Target, DUF3343 domain-containing protein from Tissierellia (the chain may be one domain of it): MEFDCIITFDTMSYVLKFEKVLKQNNIKVQLKPVPREFSSSCGTCGAIYSEDLEKALSICKSEKIRYDEIFQLNK

Starting design, a nanobody, numbered sequentially along its chain: QVQLQESGGGLVQAGGSLRLSCKASGISISGATMTWYRQAPGKERELVALIDRRGSRFTVDSVKGRFTISRDNVQNTVYLEMNNLKPEDTAVYYCNADDLRSGDDYWGQGTQVTVSS

The predicted pose of the binder on its target:
């Protein structure tokens, strides 16, 4: 399955912490350049499976990782 | 004293429609990620639909094409329009506001949706 959900962040430090904590929780994540059509302060986003979105958001909340936007990609 | 108040739940026959509302007070939803969750008896609460502060929407596969989340920042209210309802949609539906400025999140008390066959 391909990653179908993108989460953007305000800073690079947030996106790096996001990747680290998701990996620690065995959640597959890939850092990717933010697609040009999206506006983001940080040029890097995290790509995940949409089925993991609920857990990813819970982690952001508990780890105080400030996300910005959430996009569901069409498959 | 942030409050989220869900309304619009009830009993409906399969194939029917309901529109849930979540009215917020004490915060402006314009800066928040707004999410609908549901919890069926004996099951864990699950995310159903989400709308971020810029209007980008996410819906889980089980309700895709049937449920639509929307926000009205002027009325400080979030909606979940539910169409073609099925018995498996029976649950208590909860509104959540994740305030990105403060880092706090808020929950409503829930509204019961019951879909009979």

Nothing here has been tested at the bench: the structures and the outcomes are all computed, and whether any of these designs really binds is unknown.

## Variant 1: R53 and N96

R53→K/N96→D, made on the starting design as the first template, is computed to be strongly unfavorable, so the template stays. In the template, binder R53 in CDR2 forms a salt bridge with target D68, while N96 in CDR3 only grazes target K61. On paper both mutations look mild: lysine keeps the positive charge facing D68, and aspartate puts a negative charge near K61. Yet the model finds no settled placement for the variant, so there are no new contacts to read. The charges alone don't explain the result, and the pair leaves open which mutation does the harm.

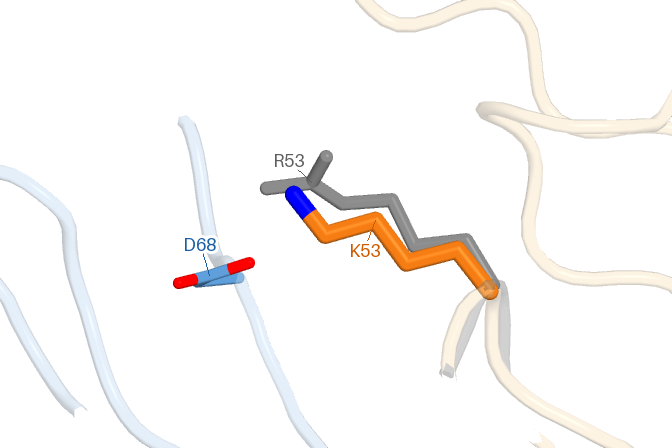
R53→K beside target D68, with the variant laid onto the template's pose; the old side chain is gray, the new one orange and the target blue. Throughout, dashed lines are the polar contacts of just the one model drawn; the discussion ignores those that don't recur across predictions.

## Variant 2: R54 and D98

R54→K/D98→Y is computed to be unfavorable, and the template is kept. Binder R54, in CDR2, packs against target E69 and pairs with its charge. K54 does the same and adds a hydrogen bond to target S39. In CDR3, D98 rests on target K61 and hydrogen-bonds to target Y67; Y98 packs on both residues but loses that hydrogen bond. Nearby, binder T33 also gives up its hydrogen bond to Y67, and L100 no longer packs there. The weakened grip on Y67 may account for the prediction, since the charge at position 54 is preserved.

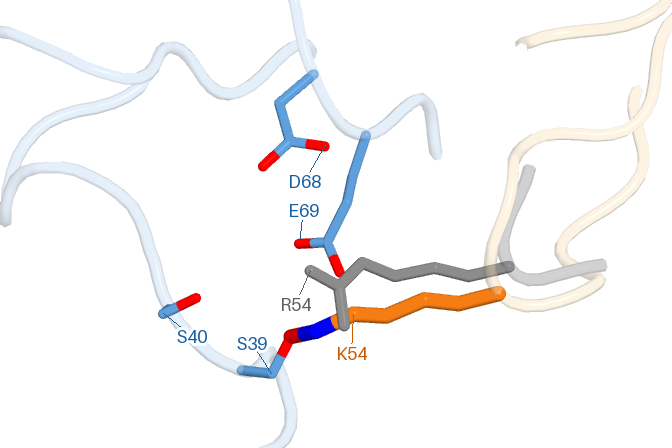
R54→K near target S39, S40, D68 and E69.

## Variant 3: D98

D98→N, a single mutation on the same template, is computed to be strongly unfavorable and is not carried forward. D98 packs on target K61 and hydrogen-bonds to Y67. Asparagine is close to aspartate in size and still polar, but it has no negative charge to set against the positive K61. That loss is a plausible reason for the outcome, though the variant has no confidently modelled pose in which to check it.

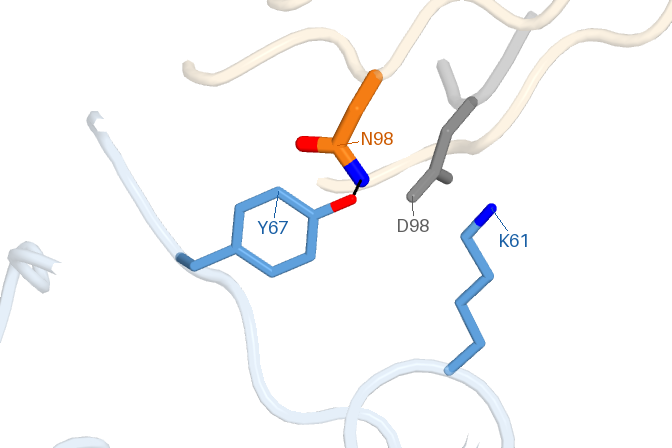
D98→N near target K61 and Y67.

## Variant 4: R54, F58 and L100

R54→S/F58→N/L100→S is computed to be unfavorable, and the template does not change. All three positions lose contact. S54 still touches target E69 but cannot form a salt bridge with it. F58, in CDR2, packs on target S50, L53 and Q72; N58 reaches only Q72. L100, in CDR3, packs on target Y67 and uses its backbone to hydrogen-bond to R66, whereas S100 merely brushes both. T33 loses its hydrogen bond to Y67 as well. Binder Y37 gains a hydrogen bond to K61, and D52 now packs on E69, but these gains don't appear to compensate. Small polar side chains probably leave too little contact surface here, though the three effects can't be separated.

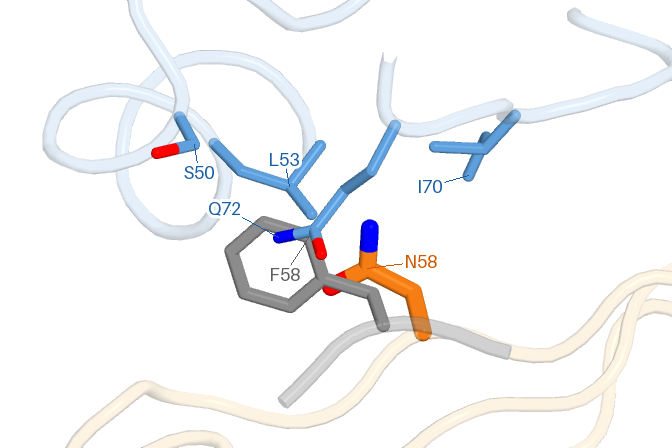
F58→N near target S50, L53, I70 and Q72.

## Variant 5: L50, S56 and F58

L50→E/S56→K/F58→M is computed to be strongly unfavorable, so the template stands. In the template, L50 packs on target I70, the S56 side chain hydrogen-bonds to the backbone of I70 and packs on F71, and F58 covers S50, L53 and Q72. All three binder residues belong to CDR2. The variant has no reliable modelled pose. A charged glutamate is a poor match for nonpolar I70, which may be part of the trouble, but the prediction belongs to the three mutations together.

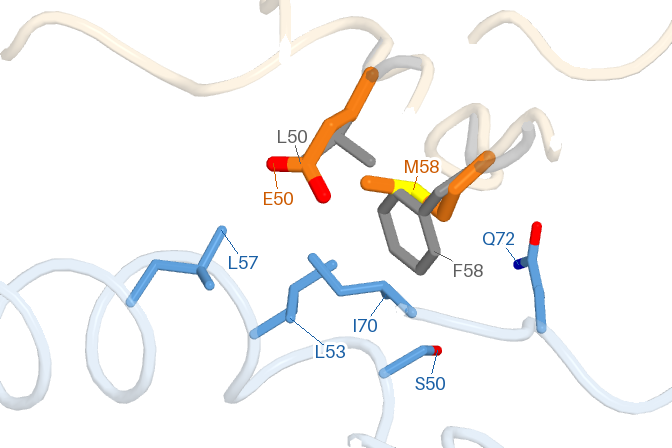
L50→E and F58→M near target S50, L53, L57, I70 and Q72, with the variant laid onto the template's pose.

## Variant 6: F58

F58→S is computed to be strongly unfavorable, even as a lone mutation, and the template remains in place. F58 lies across target S50, L53 and Q72. Serine is small and polar, so it probably cannot replace the broad nonpolar surface of phenylalanine. The model no longer settles on a placement. Because nothing else changes, this variant ties the predicted loss directly to position 58.

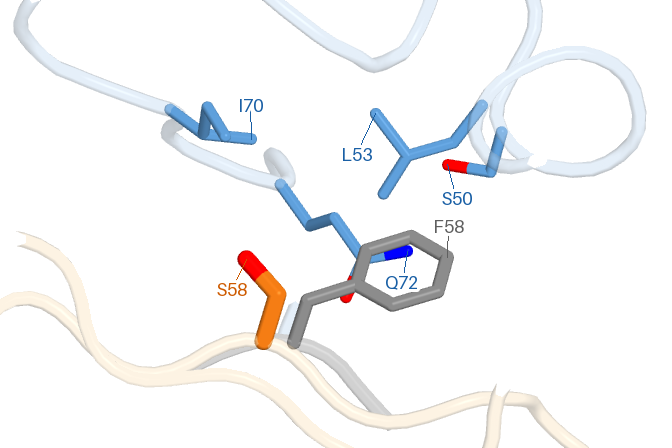
F58→S near target S50, L53, I70 and Q72.

## Variant 7: R54 and F58

R54→H/F58→H is computed to be strongly unfavorable, and the template is retained. R54 begins with its salt bridge to target E69, and F58 with its packing on S50, L53 and Q72. Histidine is aromatic, but it is smaller and more polar than phenylalanine, and it carries a positive charge less dependably than arginine. Either change could weaken its site. No confident pose emerges to show which matters more.

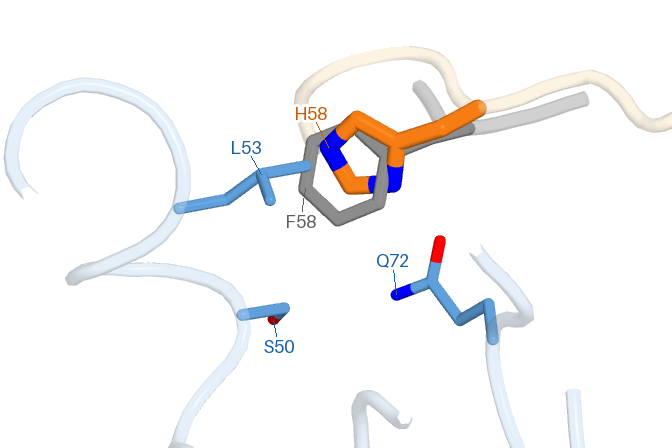
F58→H near target S50, L53 and Q72.

## Variant 8: D52, R54 and D98

D52→A/R54→K/D98→Y is computed to be favorable and becomes the new template. It repeats the pair from variant 2 and adds D52→A, so the comparison isolates what that mutation contributes alongside K54 and Y98: the prediction moves from worse than the starting design to better than it.

D52, in CDR2, hydrogen-bonds to the backbone of target I70. A52 gives that up and packs on E69. K54 now forms its salt bridge with D68, packs on D68 and E69, and hydrogen-bonds to E69 through its backbone. S56 also gains hydrogen bonds and packing at E69. Removing a negative charge beside acidic D68 and E69 likely eases repulsion. Y98 packs on K61 without the hydrogen bond to Y67, so aspartate is not the only workable residue there.

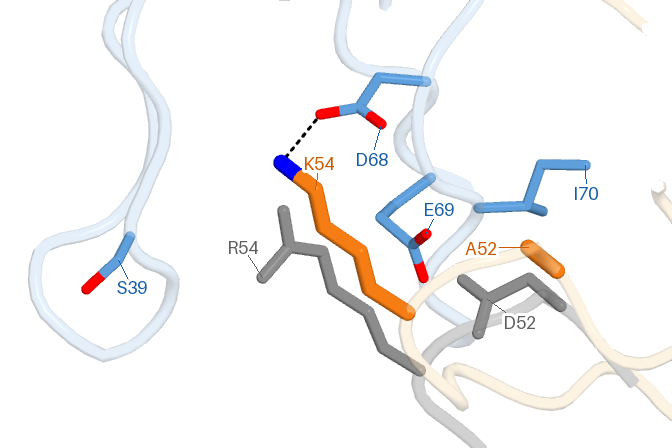
D52→A and R54→K near target S39, D68, E69 and I70.

## Variant 9: L50 and R101

L50→W/R101→W, built on the new template, is computed to be strongly unfavorable and is dropped. L50 still packs on target I70, while R101 in CDR3 scarcely reaches target R66. Tryptophan is nonpolar like leucine but much larger, so the space around position 50 may be too tight for it. With no confident pose and two tryptophans arriving together, that remains a guess.

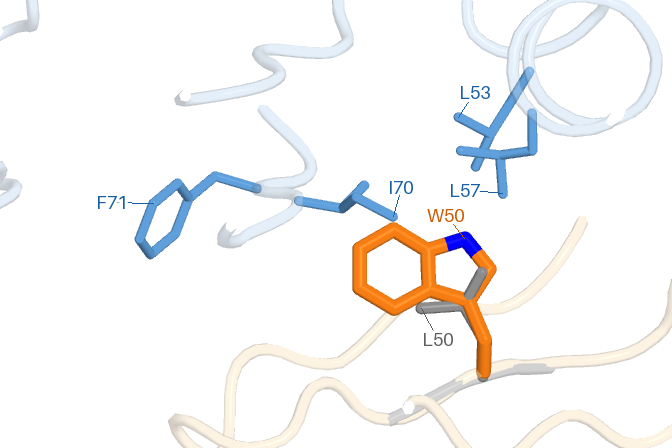
L50→W near target L53, L57, I70 and F71, with the variant laid onto the template's pose.

## Variant 10: T33 and G103

T33→V/G103→F is computed to be favorable and replaces the template. T33, in CDR1, starts with a hydrogen bond to target Y67; V33 exchanges it for nonpolar packing on the same residue. G103, in CDR3, has no steady target contact, but F103 packs on target K64 and R66. Y98 now packs on Y67 too, and binder R53 gains a salt bridge with target D10. The binder's own K64 swaps packing on target K75 for a hydrogen bond to N74. The added aromatic surface at position 103 is a likely contributor, but the two mutations are never tested apart.

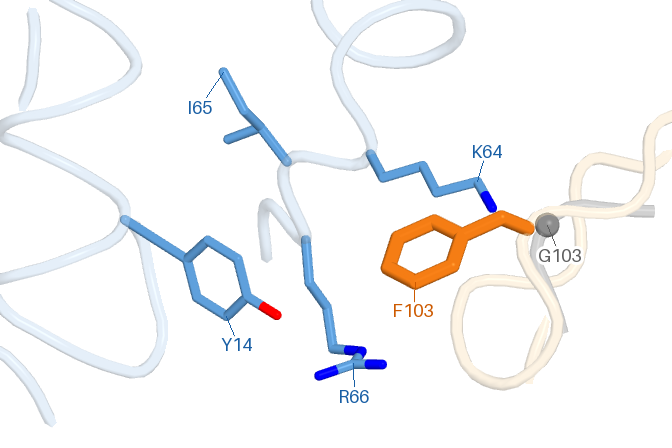
G103→F near target Y14, K64, I65 and R66.

## Variant 11: G55, N96 and L100

G55→D/N96→G/L100→I is computed to be strongly unfavorable, leaving the template as it is. G55, in CDR2, hydrogen-bonds through its backbone to target E69, and D55 loses that contact. An extra negative charge beside E69 is a plausible cause. G96 no longer grazes K61. I100 keeps its backbone hydrogen bond to R66 and its packing on Y67, but not its packing on R66. The R53 salt bridge with D10 disappears, as does the hydrogen bond from binder K64 to N74. The blame can't be divided among the three mutations.

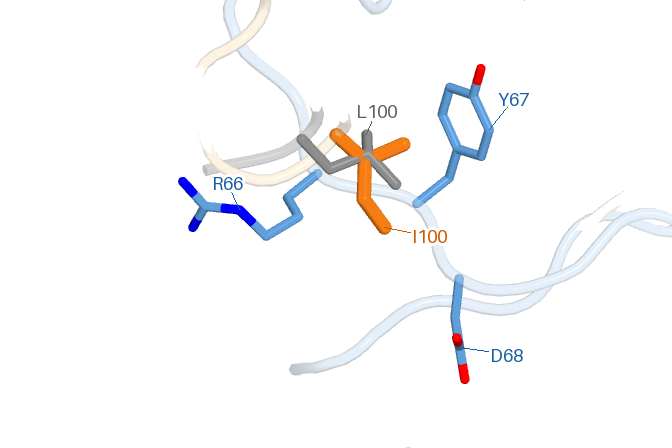
L100→I near target R66, Y67 and D68.

## Variant 12: K54, S56 and L100

K54→Y/S56→A/L100→A is computed to be strongly unfavorable, and the template holds. Y54 keeps its backbone hydrogen bond to target E69 and its packing there, but loses the salt bridge with D68. S56 hydrogen-bonds to E69 and to the backbone of I70; A56 forms neither bond and barely meets I70 and F71. A100 still packs on Y67 but loses its backbone hydrogen bond to R66. Packing by V33, L50 and A52 goes too. Tyrosine and alanine cannot supply the lost charge and polar contacts, which fits the prediction for the set.

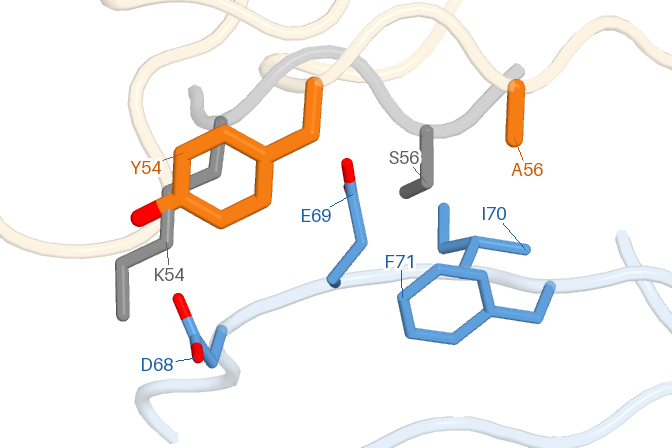
K54→Y and S56→A near target D68, E69, I70 and F71.

## Variant 13: G55, S56 and Y98

G55→N/S56→R/Y98→W is computed to be strongly unfavorable and is not adopted. W98 packs on target C60, K61 and Y67, one residue more than Y98 reaches. R56 gains a salt bridge with E69 but loses the serine's hydrogen bonds to E69 and to the backbone of I70. N55 loses the glycine's backbone contact with E69, and the backbone hydrogen bonds from R53 and K54 to E69 vanish as well. Larger side chains at 55 and 56 may disturb this closely fitted stretch, though the variant doesn't separate them from W98.

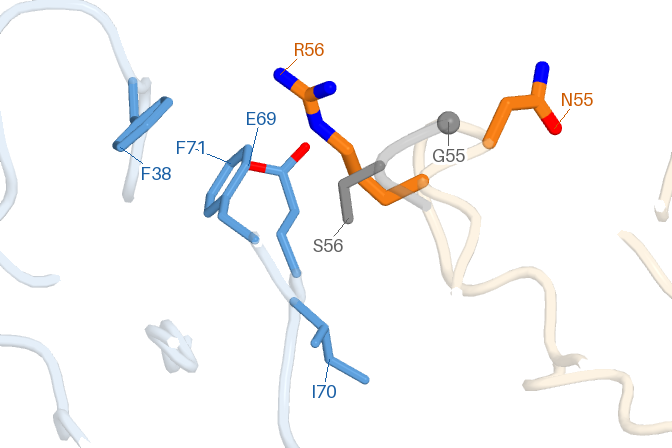
G55→N and S56→R near target F38, E69, I70 and F71.

## Variant 14: A32

A32→V is computed to be favorable and becomes the template. Position 32, in CDR1, has no steady target contact before or after the mutation. The only recorded gain is elsewhere: K54 now also packs on target D68. Valine is a little larger and more nonpolar than alanine, but the contacts don't show how that would help.

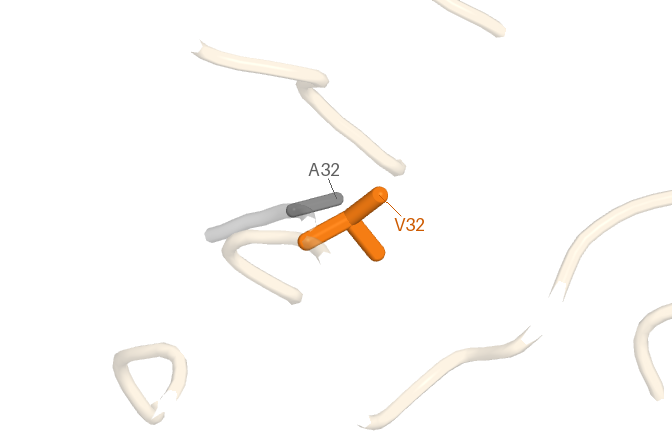
A32→V, with no target residue close enough to be drawn.

## Variant 15: S28 and R57

S28→T/R57→I is computed to be neutral, about level with the template, which is kept. S28, in CDR1, touches nothing on the target, and neither does T28. In CDR2, R57 and I57 alike only skim target I70 and Q72. With so little contact at stake, a flat result is unsurprising.

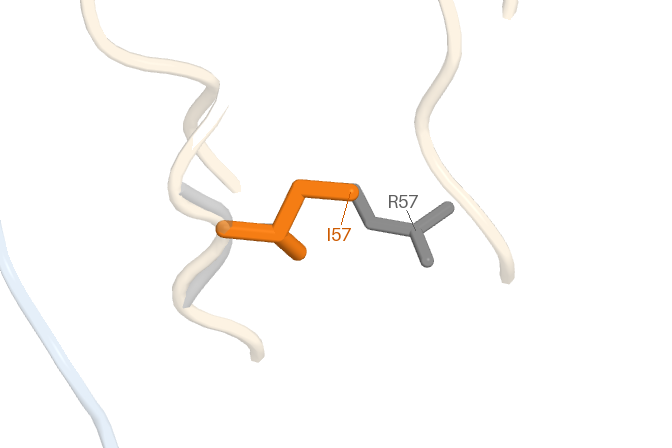
R57→I, with no target residue close enough to be drawn.

## Variant 16: S28

S28→T alone is also computed to be neutral, and the template is unchanged. Neither side chain makes a steady target contact. Since the pair in variant 15 is neutral too, R57→I appears to add little either way.

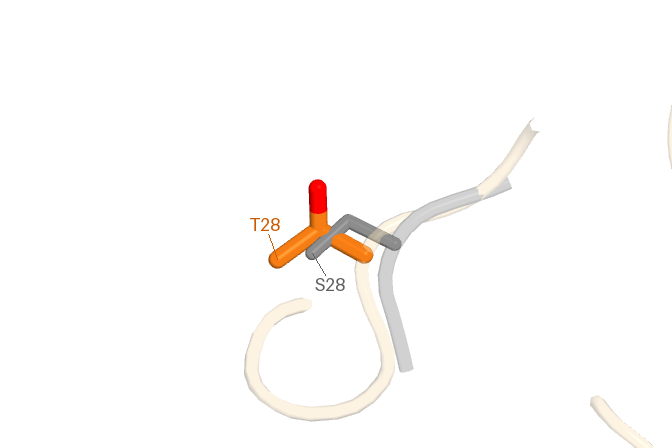
S28→T, with no target residue close enough to be drawn.

## The final design

The template from variant 14 is the overall best, and it is computed to be strongly favorable relative to the starting design. It carries A32→V/T33→V/D52→A/R54→K/D98→Y/G103→F: QVQLQESGGGLVQAGGSLRLSCKASGISISGVVMTWYRQAPGKERELVALIARKGSRFTVDSVKGRFTISRDNVQNTVYLEMNNLKPEDTAVYYCNAYDLRSFDDYWGQGTQVTVSS

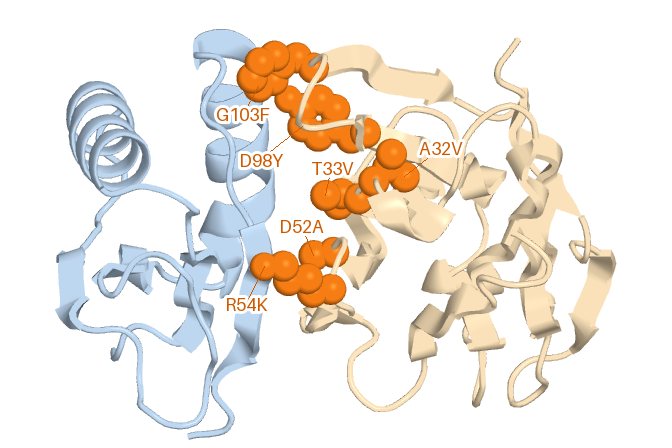
The whole final complex, with the target pale blue, the binder pale orange and the side chains that differ from the start shown as orange spheres.

## What this target wants from a binder

The predictions favor a CDR2 that lies closely along target D68 to Q72. Position 58 wants phenylalanine against C5, S50, L53, I70 and Q72; serine alone is strongly unfavorable there, and no set containing asparagine, methionine or histidine succeeds. Position 50 favors leucine on I70, with charged glutamate and bulky tryptophan both appearing only in failed sets.

Near acidic D68 and E69, the final design uses positive R53 and K54, with uncharged A52 beside them. Keep G55 and S56, whose hydrogen bonds are lost in the modelled replacements, though always in combinations.

In CDR3, Y98 packs on K61 and Y67, L100 on R66 and Y67, and F103 on K64, while D105 pairs with K61. Avoid asparagine at 98, and treat small residues at 100 with caution. V32 helps for reasons the contacts don't reveal, while positions 28 and 57 seem to offer little.